A surface rich in lysine poses an awkward chemical problem. Each lysine ends in a charge that must stay in water or find a polar partner, yet its long hydrocarbon stem offers a place to pack. The site considered here mixes lysines with amides and hydrophobic side chains, mostly on strands, so a binder has to accommodate all three. It belongs to a DUF2116 family Zn-ribbon domain-containing protein from Saprospiraceae, and the sequence may cover just one domain.

Target: MKGKCKLCNDTFVGRAGKMFCTIKCKNIYHKDLIQKTNFAAIPTDKILHRNRSILFEIMDAGNFKQKKVERKLLDSKKFNWHHYTHVHKNVKGKLLQIIYDYSWMIFSDQEVLIKKVNKITR

Starting nanobody (VHH): QVQLQESGGGLVQPGGSLRLSCAASGSISSMILNGWYRQDPGKGRELVALIDDGGYTDYAGSVKGRFTISRDNAKNTVYLEMSSLKPEDTAVYYCNALKEISIPDYEEFWGQGTQVTVSS

Predicted complex (target, then binder):
């Protein structure tokens, strides 16, 4: 069986589905893939990390399980409302934005509920 | 289903103390957050104190060190101990409870309010 190496494009003999001629080529290919992804992710990761730090500090260094604050407190800290890591959807179809281990939602009367979330199944 | 009723308000001199009570008519076992708010005529409603179901508390800066929120689960009652009262603490005080149904669905309960007046 003949394959073409994903890194060097050399023809090699191997089992069906093998993508690299050597483990060295496989490792170089995946290292480069990770480095390129990390570099592209830097601007967004900074926003996400800063958002999480803002919430962590408001939550008294993680001591609170939940807390209501005025929306203007988050605005004054320049919290970025459009950046989160994932979304939780409940049985009624309502959405909750989650940034790592915290969630927020705009509650009534310009309050924000912040909650420590240990695990929410995707 | 759950009704909240405040008591303990009244007229007090500056530097005085009051204890507000918020009695719930049912179980508070699913309440994740309890709080006290206050509203002065001509101003918006202000969060005063919070306590979560793990017992952690938070306070508005203007009352920190003077007010203490606590919860007695056996009596289904939340308290606000107010000391060193100032004229600017004059307001209607409302208790609040937050029940978690299914994240992010919550049910919020409010009391009817109790007047606190701090005047010489």
């Amino acid at each position: 069986m003949k394959g073409k190496c994903k890194l060097c494009n050399d023809t090699f003999v191997g089992r069906a589905g093998k993508m690299f001629c050597t483990i060295k080529c496989k490792n170089i290919y995946h290292k480069d893939l990770i480095q390129k992804t990390n570099f592209a992710a830097i601007p967004t990761d900074k926003i996400l990390h800063r958002n999480r730090s803002i919430l962590f500090e408001i939550m008294d260094a993680g001591n609170f399980k939940q807390k209501k604050v005025e929306r203007k407190l988050l605005d004054s800290k320049k919290f970025n409302w459009h950046h989160y890591t994932h979304v939780h959807k409940n049985v009624k179809g309502k959405l909750l934005q989650i940034i790592y281990d915290y969630s927020w939602m705009i509650f009534s009367d310009q309050e924000v509920l912040i909650k420590k979330v240990n695990k929410i199944t995707r | 289903q759950v009704q909240l009723q405040e008591s303990g308000g009244g007229l007090v001199q500056p530097g005085g103390s009051l204890r507000l009570s918020c009695a719930a008519s049912g179980s508070i076992s699913s309440m994740i957050l309890n709080g006290w708010y206050r509203q002065d005529p001509g101003k918006g409603r202000e969060l005063v104190a919070l306590i979560d179901d793990g017992g952690y508390t938070d306070y508005a800066g203007s009352v920190k060190g003077r007010f203490t929120i606590s919860r007695d689960n056996a009596k289904n009652t939340v308290y606000l101990e107010m000391s060193s009262l100032k004229p600017e603490d004059t307001a209607v005080y409302y208790c609040n409870a937050l029940k978690e149904i299914s994240i992010p669905d919550y049910e919020e309960f409010w009391g009817q309010g109790t007047q606190v007046t701090v005047s010489s």

Every structure and outcome here is computed, so statements about binding describe predicted interface quality and rest on no experiment. Residues are numbered sequentially along each chain, without an antibody numbering scheme.

At the start, the binder's CDR1 and CDR2 meet the target stretch from Asn63 to Lys68, and framework Tyr37 hydrogen-bonds to target Lys68 and Glu111. CDR3 lies across target Leu96, Met105, Phe107 and Leu113 and reaches the surrounding lysines. All edits are in the binder, and each mutant is compared with the parent sequence, the best design up to that point.

## Mutant 1: D105W

D105W is expected to be a far weaker binder. In the parent sequence, CDR3 Asp105 hydrogen-bonds to target Asn90 and forms a salt bridge with Lys94. Tryptophan removes the charge and adds a bulky ring, and the mutant has no reliable placement on the target. Either change could be responsible.

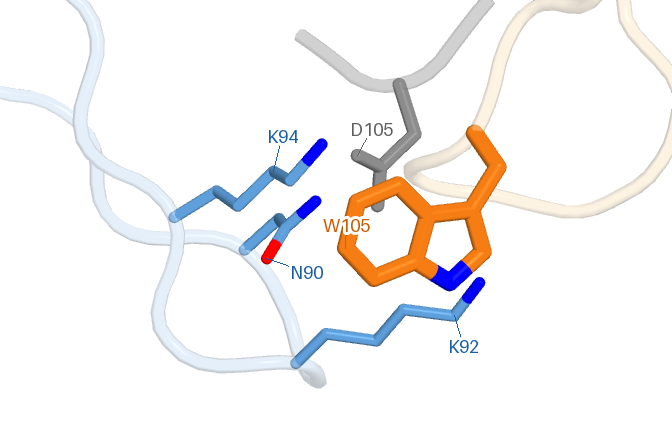
D105W laid onto the parent pose near target Asn90, Lys92 and Lys94, with the old side chain gray, the new one orange and target residues blue. The close-ups each come from a single predicted structure, whose polar contacts are dashed; the text counts only contacts that most of the models share.

## Mutant 2: D52N

With D52N, the modelled interface deteriorates sharply. CDR2 Asp52 hydrogen-bonds to the backbone of target Lys65 and rests against Gln66. Asparagine has almost the same shape, yet no dependable binding mode emerges. This suggests that the negative charge, or having two acceptor oxygens, matters beside this lysine-rich stretch.

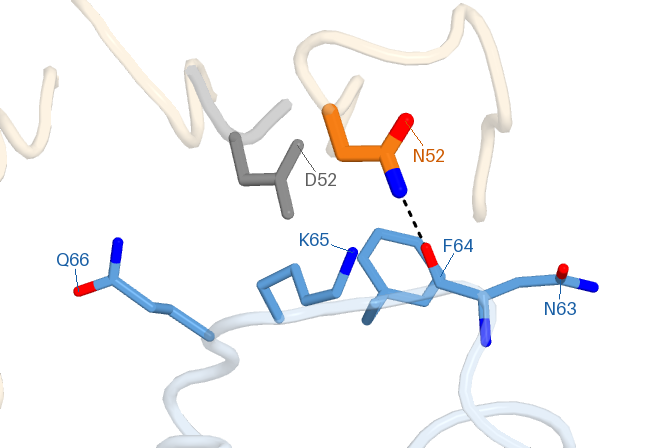
D52N with target Asn63, Phe64, Lys65 and Gln66.

## Mutant 3: D52E and D105A

Together, D52E and D105A underperform badly in silico, leaving the docking uncertain. Glutamate keeps the charge near target Lys65 but extends it by one carbon. Alanine can make neither the hydrogen bond to target Asn90 nor the salt bridge to Lys94. This mutant alone cannot separate the two effects.

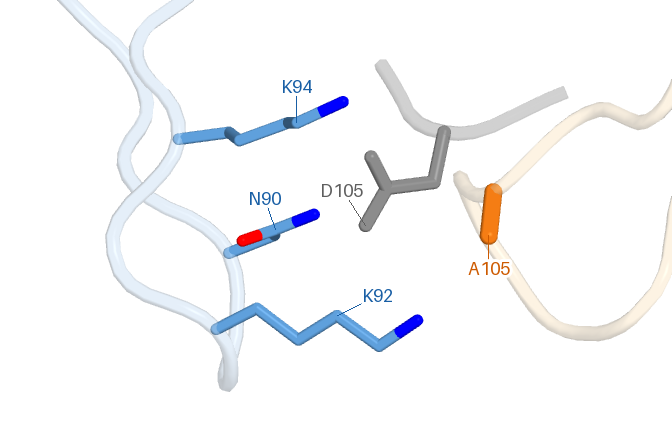
D105A laid onto the parent pose beside target Asn90, Lys92 and Lys94.

## Mutant 4: D52G and D53E

The pair D52G and D53E is far inferior by the score and yields no trustworthy complex. Glycine removes the side chain that bonds to the target Lys65 backbone, while glutamate lengthens the neighboring CDR2 acid that bonds to Gln66. Losing the position 52 carboxylate would fit the D52N result, though D53E may contribute.

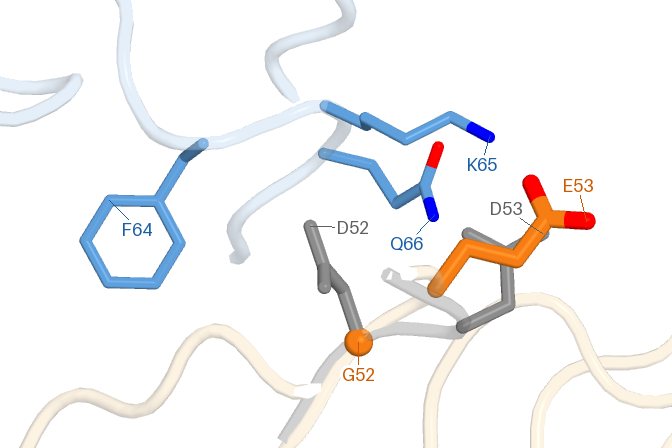
D52G and D53E laid onto the parent pose near target Phe64, Lys65 and Gln66.

## Mutant 5: I103P

I103P is predicted to stabilize the complex and becomes the parent sequence. CDR3 Ile103 packs against target Leu96 and Lys115, whereas proline only grazes those residues and His88. The contacts therefore do not explain the gain. One possibility is that proline, which restricts the backbone, helps hold the loop in a useful shape.

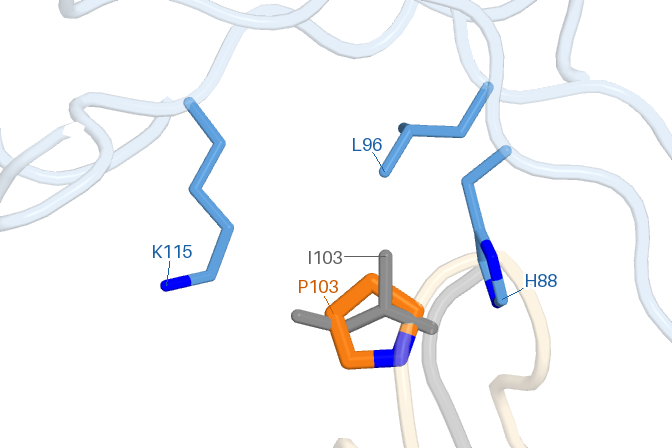
I103P with target His88, Leu96 and Lys115.

## Mutant 6: G54A and Y106F

Combining G54A with Y106F is predicted to destabilize the complex severely, and no clear pose remains. CDR2 Gly54 only brushes target Lys65, while CDR3 Tyr106 packs against Met105 and Leu113. Adding a methyl could constrain the CDR2 backbone, and removing a hydroxyl changes the ring's polarity. Neither edit is isolated here.

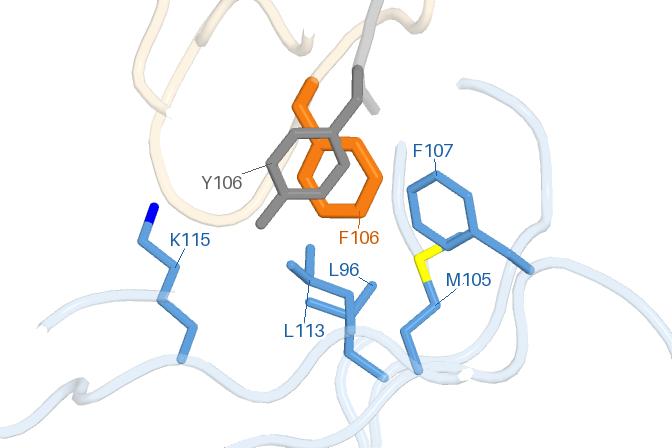
Y106F among target Leu96, Met105, Phe107, Leu113 and Lys115.

## Mutant 7: I32V

I32V outperforms the parent sequence in silico and is carried forward. The smaller CDR1 side chain still packs against target Gln66, but the backbone hydrogen bond to that residue disappears. Elsewhere, binder Pro103 settles against target Leu96, while binder Asp53 loses a salt bridge it had formed with Lys65. A small shift in seating may be involved, although these mixed changes give no clear cause.

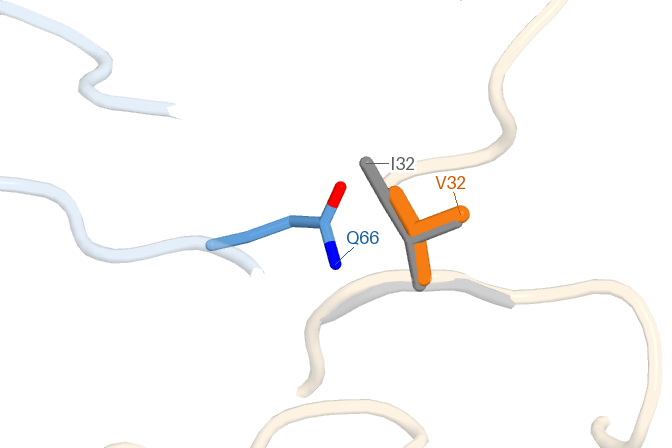
I32V beside target Gln66.

## Mutant 8: L50V and N96Y

The mutant with L50V and N96Y is expected to bind much more weakly, and its position on the target is unresolved. Both edits affect partners of target Lys68: CDR2 Leu50 packs against it and CDR3 Asn96 hydrogen-bonds to it. Valine has less reach and tyrosine is much bulkier than asparagine, so either could disrupt the space around this lysine.

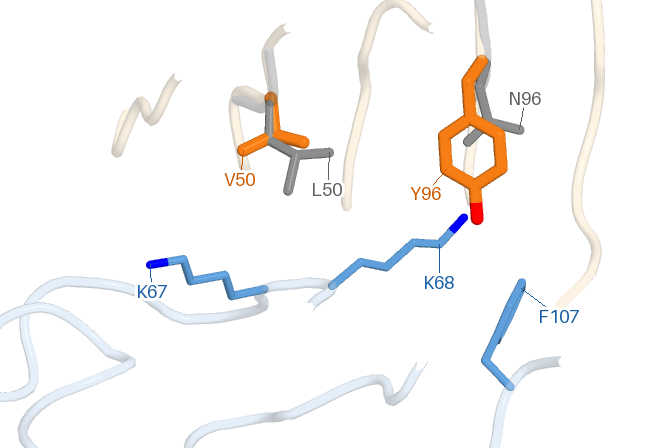
L50V and N96Y laid onto the parent pose near target Lys67, Lys68 and Phe107.

## Mutant 9: D52E

D52E leaves the modelled interface about as good as before, and the parent sequence stays. Glutamate keeps the bond to the target Lys65 backbone, adds bonds to the backbone and side chain of Gln66, and packs against Phe64 and Lys65. Binder Val32 also gains a backbone bond to Gln66. The extra contacts bring no net benefit, perhaps because a longer side chain costs more to immobilize. This tolerance points to D105A as the likelier problem in mutant 3, although the parent differs.

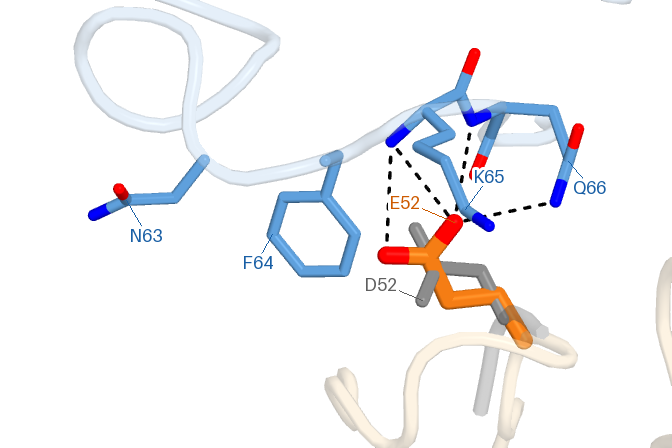
D52E with target Asn63, Phe64, Lys65 and Gln66.

## Mutant 10: Y106F

On its own, Y106F is markedly inferior by the score, with no convincing bound arrangement. Tyr106 packs against target Met105 and Leu113, which phenylalanine might seem equally suited to do. The hydroxyl has no hydrogen bond to the target in the parent sequence, so the contacts leave the loss unexplained. This edit could account for the outcome of mutant 6 without any effect from G54A.

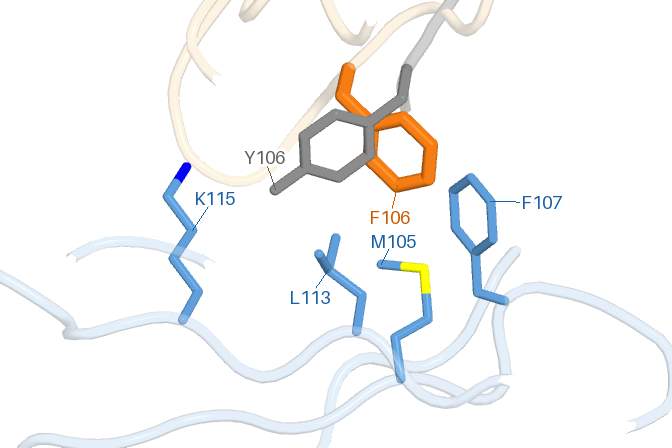
Y106F with target Met105, Phe107, Leu113 and Lys115.

## Mutant 11: G54T and L98E

G54T with L98E underperforms by a wide margin in silico and gives no settled pose. CDR3 Leu98 sits against target Phe107 and Leu113, where a carboxylate would probably shed water without finding a charged partner. Threonine also puts a branched side chain in place of the glycine near target Lys65, so the loss cannot be assigned to L98E alone.

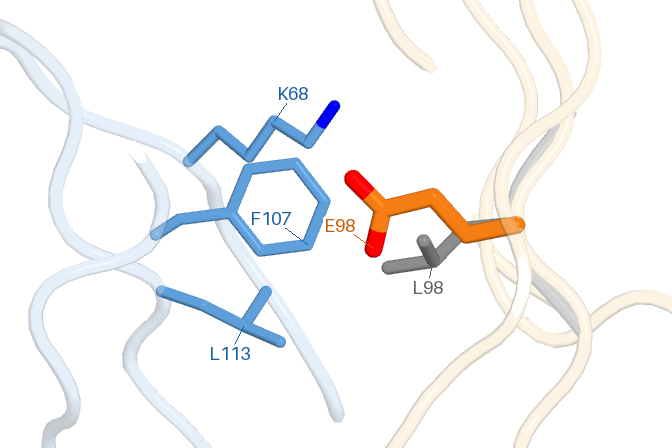
L98E laid onto the parent pose beside target Lys68, Phe107 and Leu113.

## Mutant 12: P104Y

P104Y is expected to be a weaker binder and is not kept. CDR3 Pro104 fits against target Asn90, Lys94, Leu95, Leu96 and Met105. Tyrosine keeps Leu96 but otherwise packs against His88, Lys115 and Val117, with a backbone bond to Asn90.

Binder Asp105 gains a salt bridge to target Lys92 and loses its bond to Asn90. Packing also disappears between binder Pro103 and target Leu96, and between binder Leu33 and target Gln66. In this parent, the larger ring seems to unsettle its neighbors.

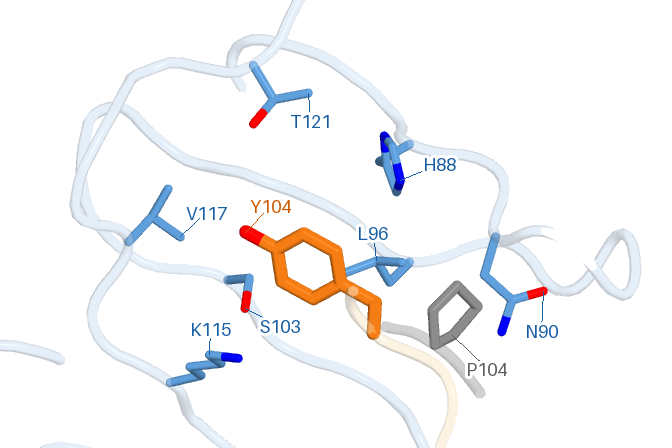
P104Y with target residues including His88, Asn90, Leu96, Lys115 and Val117.

## Mutant 13: L50Q and P103I

With L50Q and P103I, the modelled interface improves, and this mutant becomes the parent sequence. Leu50 only packs against target Lys68. Glutamine packs against both Lys67 and Lys68 and hydrogen-bonds to the Lys68 backbone, a plausible advantage of an amide beside a strand.

The restored Ile103 keeps the packing against target Leu96 and Lys115 and adds a backbone bond to His88. Binder Val32 gains a backbone bond to target Gln66, and Asp105 a salt bridge to Lys92. For now, the gain belongs to the pair.

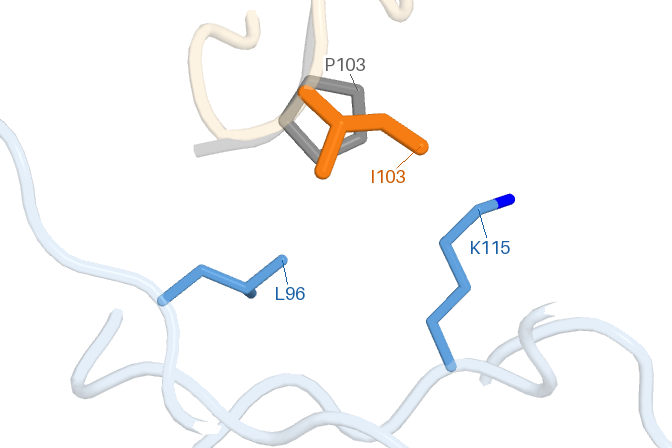
P103I beside target Leu96 and Lys115.

## Mutant 14: D52E and P104Y

D52E plus P104Y is about level with the parent sequence by the score and is not adopted. Glu52 again adds bonds to target Gln66 and packing against Phe64. Tyr104 gives up target Lys94 and Met105 for His88 and a backbone bond to Asn90. Binder Leu47 now touches target Lys68, while Ile103 leaves Lys115. The gains and losses appear to balance.

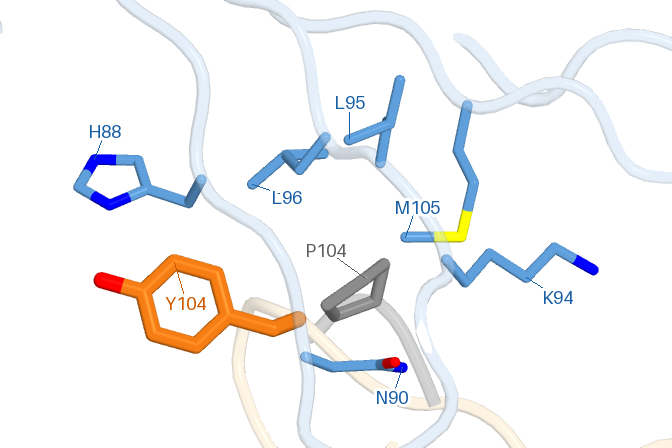
P104Y with target His88, Asn90, Lys94, Leu95, Leu96 and Met105.

## Mutant 15: P104Y

P104Y alone is predicted to leave the stability of the complex essentially unchanged, so the parent sequence stands. Tyrosine packs against target His88 and Leu96 and makes a backbone bond to Asn90, replacing proline's broader packing. Binder Tyr106 gains a hydrogen bond to target Lys115, but Val32 and Asp53 lose their bonds to Gln66, and Ile103 leaves Leu96. The same edit is costly in mutant 12, so its effect seems to depend on context, perhaps on the adjacent residue 103.

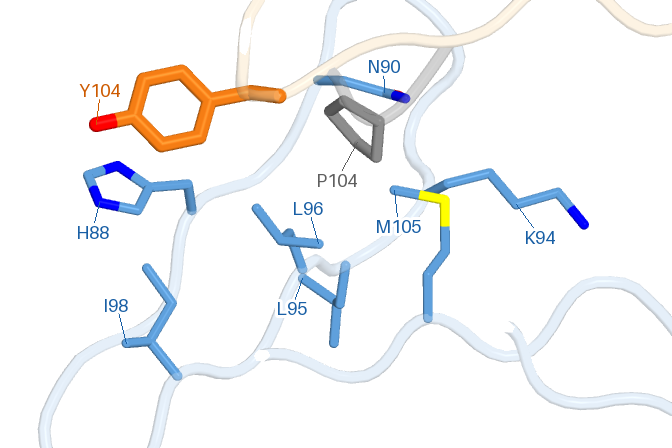
P104Y with target residues including His88, Asn90, Lys94, Leu96 and Met105.

## Mutant 16: Q50L

Q50L is predicted to destabilize the complex greatly. Leucine makes only glancing contact with target Lys68, losing the packing against Lys67 and the backbone hydrogen bond. Because Ile103 stays in place, this reversal isolates position 50 and supports Gln50 as a major contributor in mutant 13.

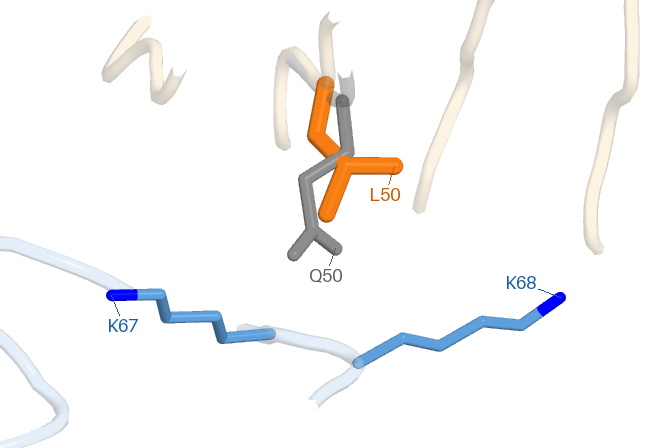
Q50L beside target Lys67 and Lys68.

## Mutant 17: Q50L and D53E

Q50L together with D53E underperforms in silico. Leucine packs against target Lys68 but cannot replace glutamine's bond to its backbone. Glu53 rests against target Lys65 instead of bonding to Gln66, and binder Val32 also loses its backbone bond to Gln66. The drop is smaller than with Q50L alone, so D53E may compensate in part, though the contacts do not show clearly how.

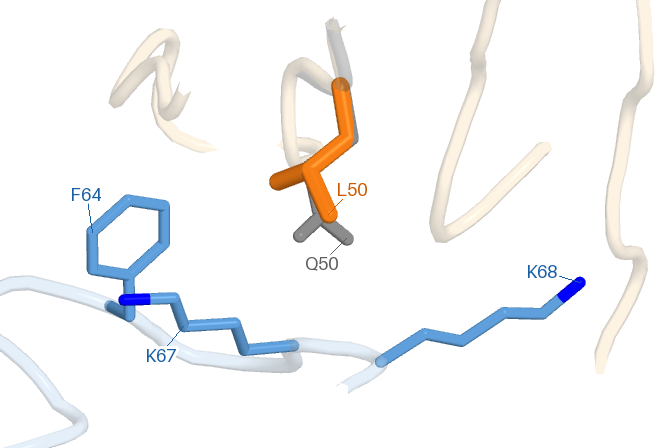
Q50L with target Phe64, Lys67 and Lys68.

## The resulting design

The best design is mutant 13, which differs from the start by I32V and L50Q, since position 103 has returned to isoleucine. It is expected to be a far stronger binder than the starting nanobody, with moderate confidence in the modelled interface.

Final sequence: QVQLQESGGGLVQPGGSLRLSCAASGSISSMVLNGWYRQDPGKGRELVAQIDDGGYTDYAGSVKGRFTISRDNAKNTVYLEMSSLKPEDTAVYYCNALKEISIPDYEEFWGQGTQVTVSS

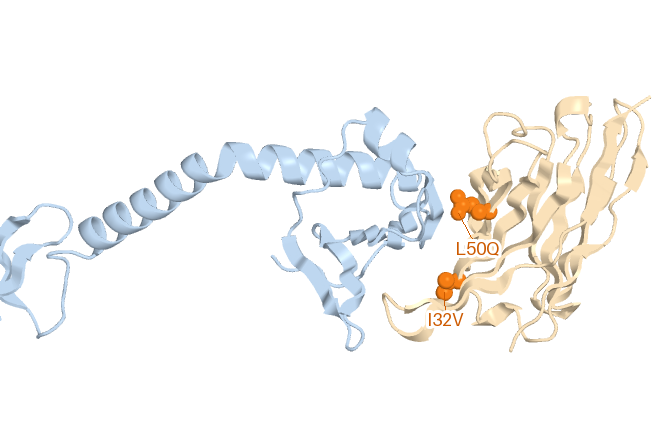
The whole final complex, with the target pale blue, the binder pale orange and the side chains that differ from the start shown as orange spheres.

## What this target wants

Along target Lys65 to Lys68, the predictions favor polar side chains that reach the backbone. Binder position 50 prefers glutamine to leucine, and position 52 calls for an acid, either aspartate or glutamate. Valine at 32 is favored over isoleucine beside target Gln66 in the one background compared. Binder Tyr37, Asn96 and Glu108 surround target Lys68, while Asp58 and Glu100 pair with Lys67 and Lys115, although none of these is tested alone.

On the hydrophobic patch, the predictions favor tyrosine at binder position 106, hydroxyl included. Leu98 is a sensible residue to keep against target Phe107 and Leu113, though the evidence comes from a double edit. Position 103 accommodates isoleucine or proline, and tyrosine at 104 at best matches proline. At the rim, aspartate is favored at 105, within reach of target Asn90 and Lys92 or Lys94.

The predictions argue against removing the charge at 52 or 105, trimming Tyr106 to phenylalanine, or returning position 50 to leucine. Replacing Gly54, enlarging Asn96 and charging position 98 also warrant caution, though each is seen only alongside another edit.